# Side-chain changes in a minibinder against a UDP-sugar hydrolase

The target is UDP-2,4-diacetamido-2,4,6-trideoxy-beta-L-altropyranose hydrolase from Lachnospiraceae.

Target sequence: MLYIRADGNANIGMGHVMRCLSVAEAASEKGQELIFLTADEGCRDMIEERGFCVAVLGTDYKDMMSELPLLENQLNKAKDILLVDSYQVSVEYYRALRNLVRVACFEDMGTAYPVNLLINYNLYGPQLAGCYQAQKQEDKGIDRYPDNVLLGVEYMPLRKAFQVPSPYQVKDKVTDVIITTGGSDPYFAAAALTDAFLEDDFLAEQKLQCHLISGPFNSFADALKSKYGTYENVTIHENVKDMRGLLLRSDVVVSATGSTIYEVSSLGVPMIAFYFAENQRQGAEALEQLTDIVNAGCFAENADAVTGRAVKALQKCIRQKAYRELLHEQEKRLVDGKGALRIAEQLIRLAGGNRCL

Starting binder: SDKQREFQTKVVENAIELVEKKLKKEEKNASGKEKKRVKKLIKRFKKIVKEFEKYVKYAEKNGDKISDREFRKKLWKFYEKLEELYNA

Predicted structure:
Amino acid sequence: MLYIRADGNANIGMGHVMRCLSVAEAASEKGQELIFLTADEGCRDMIEERGFCVAVLGTDYKDMMSELPLLENQLNKAKDILLVDSYQVSVEYYRALRNLVRVACFEDMGTAYPVNLLINYNLYGPQLAGCYQAQKQEDKGIDRYPDNVLLGVEYMPLRKAFQVPSPYQVKDKVTDVIITTGGSDPYFAAAALTDAFLEDDFLAEQKLQCHLISGPFNSFADALKSKYGTYENVTIHENVKDMRGLLLRSDVVVSATGSTIYEVSSLGVPMIAFYFAENQRQGAEALEQLTDIVNAGCFAENADAVTGRAVKALQKCIRQKAYRELLHEQEKRLVDGKGALRIAEQLIRLAGGNRCL
Amino acid sequence: SDKQREFQTKVVENAIELVEKKLKKEEKNASGKEKKRVKKLIKRFKKIVKEFEKYVKYAEKNGDKISDREFRKKLWKFYEKLEELYNA
């Protein structure tokens, strides 16, 4: 049995649950039975809506040690594997957990844990390889390092819609531009970018259709509709159920460097990137090193510089089909949509108990 | 720009309305310890609204002394506080 331990709530968001759902969908397609374990009821409905069973532990997600007795009663060391996705973990937690079950974990920050499989799928993950193994001979006996690691964007777990081959082809003309900030819109970036595109003389002449994607919190959607309601060339998309379809119909995507850039990359839609704050800088810089995607910069630091660079990048995309074709090829090589499958195959292998890698 | 500041102000005003509606509903339905929790949230909400209204008045009178960057950051901070209350 595959068990998946993750939580989602207002304090930590839904990111853990969402990436775990992507792996669960891939494992389920391979015929693997699985159950989610959550501390509380907060994300049960979301998980069950995707067709997965949930067992609620009735614990405090901030005290991961407290759940160990409950896990011992639930798990079979010989047959089961547990995937854990939490920032509330410690080396002590994983040492104890590993005595109960075979363990895999997601990790994002270069902190080593004594698990059977550690997964850091971020663009910068391979740069942290040294963090996950003993660097000195005297440290090799310390029980804090994983047995195996999966590092890099080839393991990027995309949701089911993005796990299929992309039919995208670069068009001769740029007409449809998507502006997306992910789940929220820190520093009011969507309106700032849209206004900069509408106010630029060259871009105004191109008769672009601007598509803004509004998140689920209603205060932005109503304000955006009020602001752009008289513009025939601005569309506010709310509650998008077919994000893949929307992206495939676009010519350029202007996106924050969150999880959305990997969805766009897997489709190969030419992209312009930016980020909001320091904690995103490492991913944005890695993207810039690996591709010719423009990184317009940090919105919190200097919004005018970001919008100015985004305008110039969009002008280049419009003028140069060859540049859009280059981005298309680089993006598809970067993310192929099979990362969740690769993770699921490794978890299924560990669940079988016949390979200790 | 004045258009950007108007938009940002409108977003925060919309968020105030959403939080006010939610807290009013929770106060009506609350009892016991829940009532004390909701009363604390309402007190925090009223303080945020008062600070927001004071800042907007200050910015209207001193617009030339406040950069668009400073205004944007300040308004985003108000929005974050309101979102926190909404999800509390």

None of these binders has been made or assayed, so every structure and binding effect is a prediction.

Variant 1. What do N14Y in the binder's first helix and R69Q in its third do together? Prediction: The modelled interaction gets much stronger. Tyr14 trades asparagine's hydrogen bond to the backbone of target Ser219 for broader packing against Ser219, Asp222 and Ala223. Where Arg69 bonds to the backbone of target Glu301, Gln69 bonds to that of Phe299, Ala300 and Ala303 and rests against Asn302, suggesting that its amide fits this loop well. Binder Lys10 also gains a hydrogen bond to target Ser226. Neither change can be credited alone, and both are carried forward.

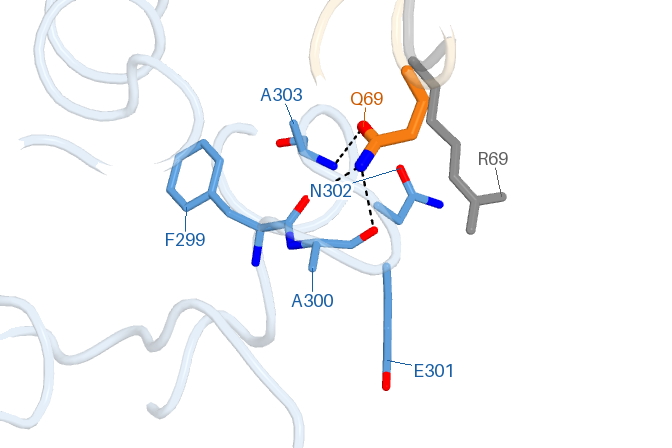
R69Q beside target residues Phe299 to Ala303, with the old side chain gray, the new one orange and the target's residues blue. In every panel, a dashed line is a polar contact in that particular model; the text goes by what most predictions agree on, which may be fewer bonds.

Variant 2. How does the design respond to F7E and W76Y? Prediction: It is a far poorer predicted binder than the best design so far. Phe7, in the first helix, normally sits against target Ala191, Ala223, Leu224 and Lys227, while Trp76, in the third, covers target Asp185 to Phe188 and Phe220. The variant cannot be placed reliably on the target. A charge in a largely nonpolar site, a smaller ring, or both could be responsible.

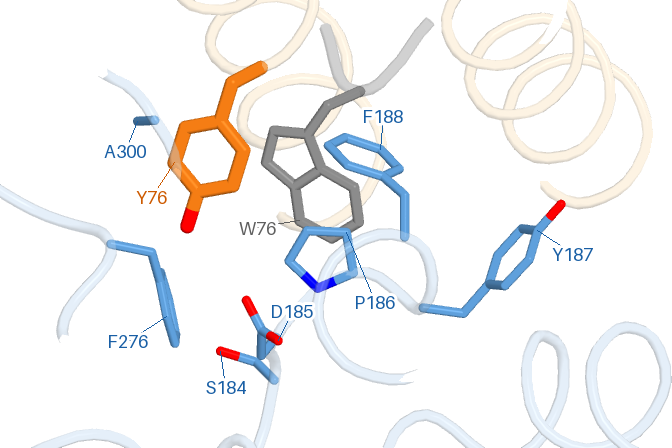
W76Y with target residues Ser184 to Phe188, Phe276 and Ala300.

Variant 3. What is the effect of Q8M, in the first helix? Prediction: The modelled interaction is essentially unchanged, and Gln8 stays. Methionine lies against target Phe188 just as glutamine does. The Lys10 hydrogen bond disappears, as does the packing of binder Tyr14 with target Ser219 and binder Ala15 with target Phe217, apparently at little cost.

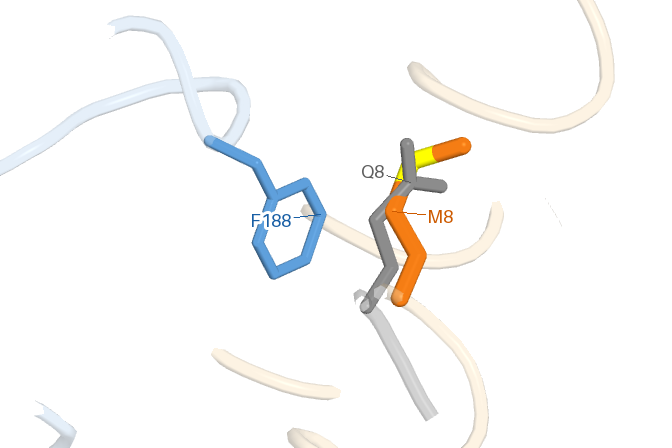
Q8M next to target Phe188.

Variant 4. What happens with W76V? Prediction: The modelled interaction becomes much weaker than in the best design so far. No dependable bound arrangement emerges. Valine is hydrophobic but probably too small to span the target's Asp185 to Phe188 loop and Phe220 as tryptophan does.

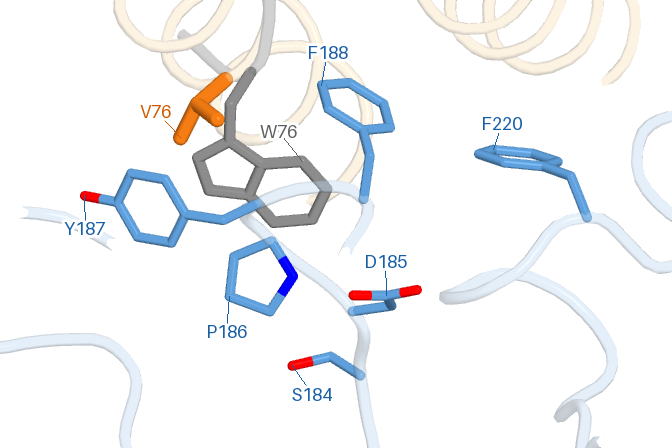
W76V with target residues Ser184 to Phe188 and Phe220.

Variant 5. How does Q8W fare? Prediction: This is a much poorer predicted binder than the best design so far. Trp8 keeps glutamine's contact with target Phe188, and binder Lys73 gains a hydrogen bond to the backbone of target Ala300. The contacts lost are the same ones that Q8M sheds harmlessly, so they do not explain the result. The bulky ring may simply be harder to accommodate.

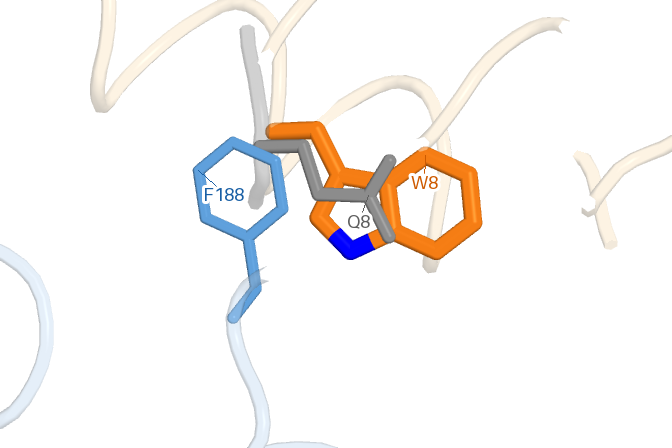
Q8W next to target Phe188.

Variant 6. What does W76R do? Prediction: It greatly weakens the modelled interaction. Arg76 still meets target Pro186 and Tyr187 but loses Asp185, Phe188 and Phe220. Binder Arg72 and Tyr79 pick up contacts on that loop, while Gln69 loses its hold on target Phe299 and Asn302. A flexible, charged chain seems a poor substitute for a broad ring among these aromatic residues.

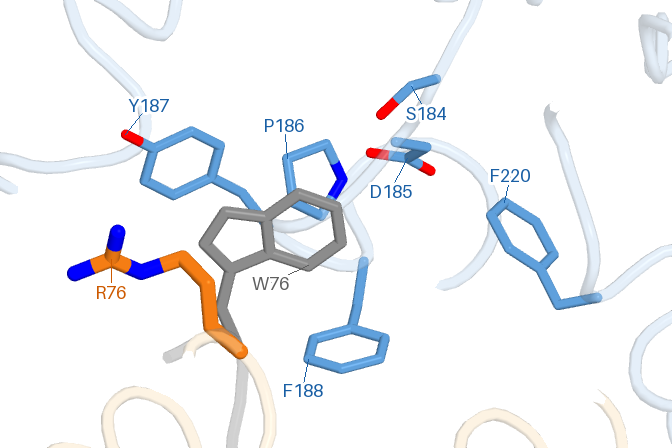
W76R with target residues Ser184 to Phe188 and Phe220.

Variant 7. What follows from pairing Q69I with E83V, both in the third helix? Prediction: The result is a far poorer predicted binder than the best design so far. Isoleucine's side chain cannot make Gln69's hydrogen bonds, and valine may be too short to reach target Phe217 as Glu83 does. The variant's position on the target is uncertain, and this pair alone cannot show which change matters more.

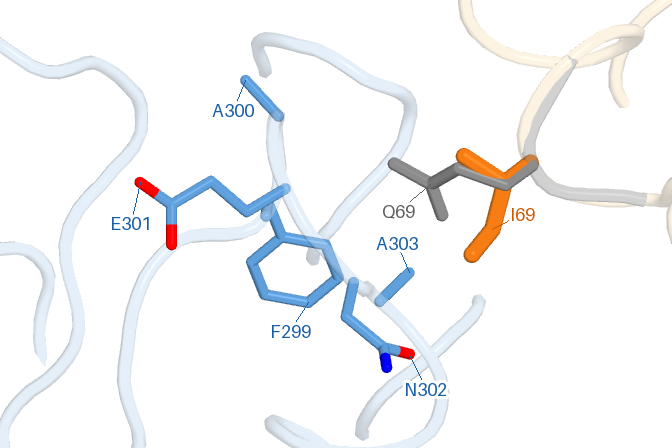
Q69I with target residues Phe299 to Ala303.

Variant 8. Does F7Q alter the interaction? Prediction: Yes, the modelled interaction gets far weaker. No trustworthy structure of the complex results, but this single change shows that Phe7 matters in its own right. A polar amide probably cannot replace the ring's packing against target Ala191, Ala223, Leu224 and Lys227.

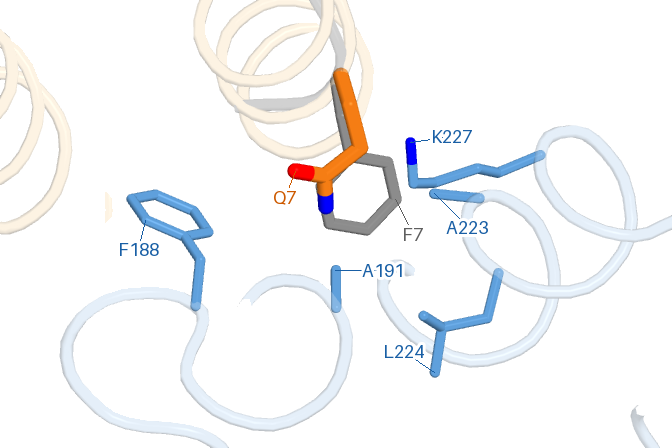
F7Q with target Phe188, Ala191, Ala223, Leu224 and Lys227.

Variant 9. What about Y79F, in the third helix? Prediction: It makes a poorer predicted binder than the best design so far. Tyr79 hydrogen-bonds to target Ser219 and lies against Phe217 and Phe220. Phe79 touches Ser219 and Phe220 but loses both the bond and the Phe217 contact, so the hydroxyl may help anchor the ring. Binder Phe79 is not the only residue affected, as Leu18 also parts from target Asn218.

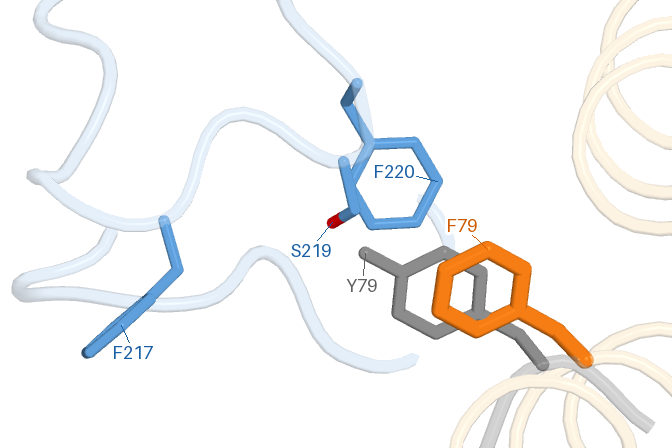
Y79F with target Phe217, Ser219 and Phe220.

Variant 10. How do Q69N and W76M perform together? Prediction: The modelled interaction is much weaker with this pair. Asn69, one carbon shorter than glutamine, makes no lasting contact with the target, which suggests that the amide needs reach. Met76 retains only target Pro186 and Phe188 from tryptophan's footprint, and binder Arg72 shifts its hydrogen bond from the backbone of target Tyr187 to that of Pro186. Either change could account for the decline.

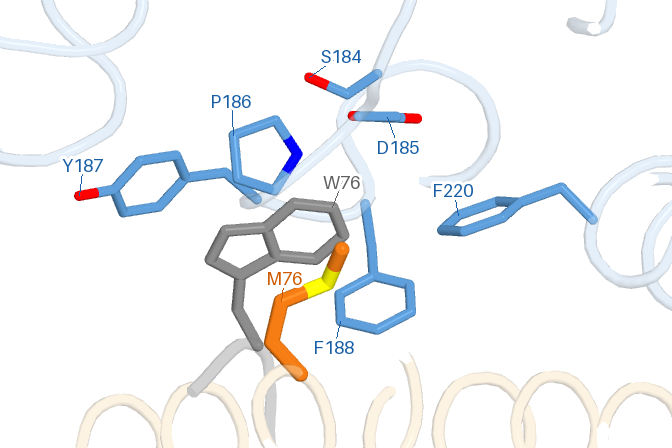
W76M with target residues Ser184 to Phe188 and Phe220.

Variant 11. What does Q69I do by itself? Prediction: The variant is a poorer predicted binder than the best design so far. Ile69 merely leans on target Ala300, and new packing by binder Gln4, Arg72 and Lys73 apparently cannot offset the lost bonds to the target's backbone. The decline is smaller than in variant 7, implying that E83V adds to the harm there.

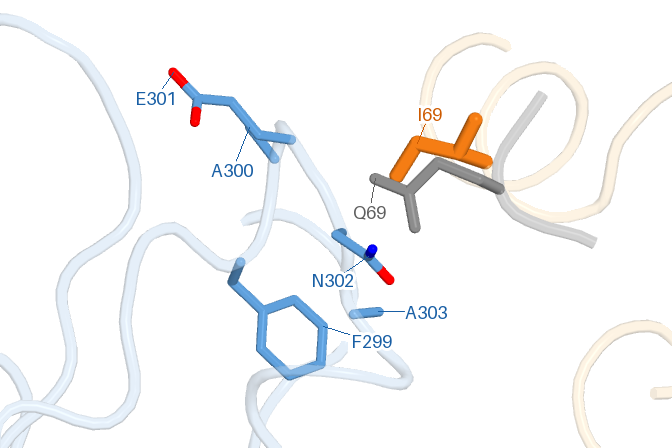
Q69I beside target residues Phe299 to Ala303.

Variant 12. What comes of combining Q4M with Y79E? Prediction: A far weaker modelled interaction results. Gln4, in the first helix, only grazes target Ala192 and Asp195, whereas Tyr79 sits against target Phe217 and Phe220. Replacing that ring with a charge is the likelier cause, but the changes are not separated and the variant has no reliable bound structure.

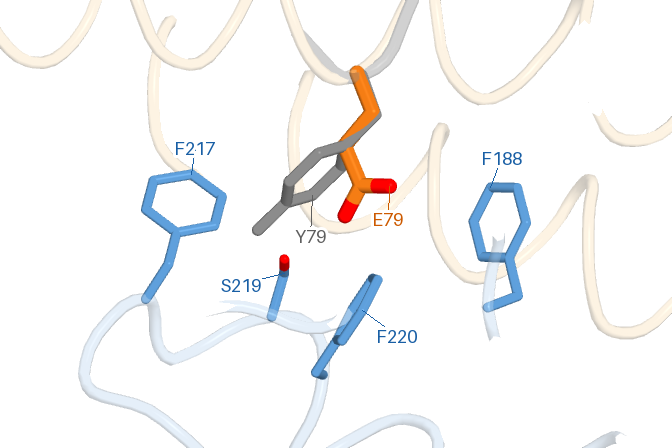
Y79E with target Phe188, Phe217, Ser219 and Phe220.

Variant 13. How does L18F, in the first helix, compare with the best design so far? Prediction: It gives a better predicted binder, and the change is kept. Leu18 touches target Phe217, Asn218 and Ser219, while Phe18 touches only Phe217 and Asn218. The contacts alone do not explain the gain, though an aromatic ring may pair more favorably with Phe217.

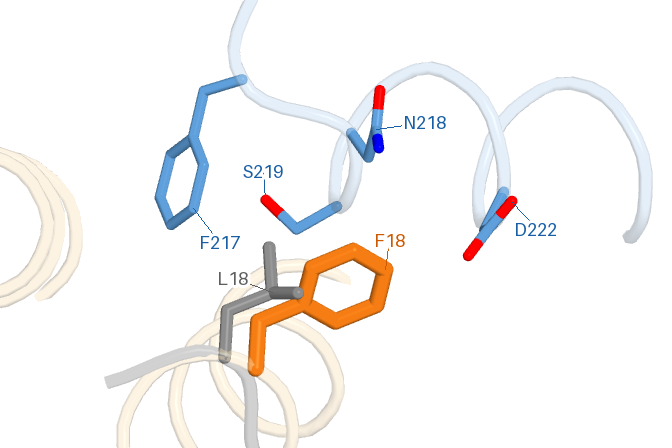
L18F with target Phe217, Asn218, Ser219 and Asp222.

The best design overall is variant 13, which carries N14Y, L18F and R69Q and is a far better predicted binder than the starting design.

Final binder: SDKQREFQTKVVEYAIEFVEKKLKKEEKNASGKEKKRVKKLIKRFKKIVKEFEKYVKYAEKNGDKISDQEFRKKLWKFYEKLEELYNA

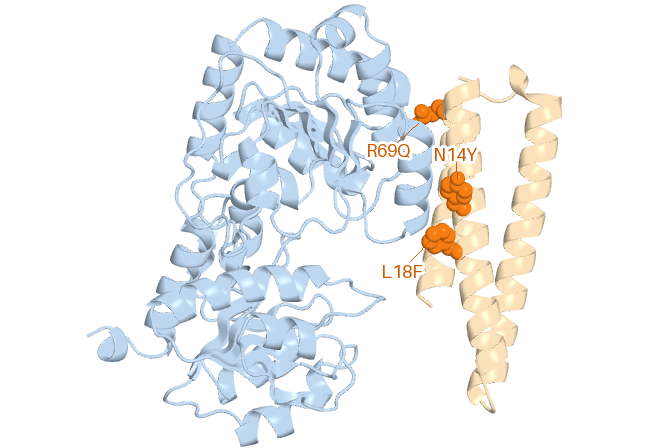
The final complex, with the target pale blue, the binder pale orange and the side chains changed by N14Y, L18F and R69Q as orange spheres.

Against this target, the predictions favor aromatic side chains along the binder's first and third helices. Phe7 suits the patch around target Ala191 and Leu224, Trp76 spans the target's Asp185 to Phe188 loop and Phe220, and Phe18 meets target Phe217. Tyr79 supplies both a ring and a hydroxyl for target Ser219. Position 69 does best with glutamine, whose amide reaches the backbone of the target's Phe299 to Ala303 loop. Tyr14 and Glu83 are worth keeping, though neither is examined alone.

The predictions argue against polar or charged replacements for Phe7, smaller or charged ones for Trp76, and losing the hydrogen bonds at binder positions 69 and 79. They do not reward rings everywhere: position 8 accepts glutamine or methionine, but tryptophan is best avoided there.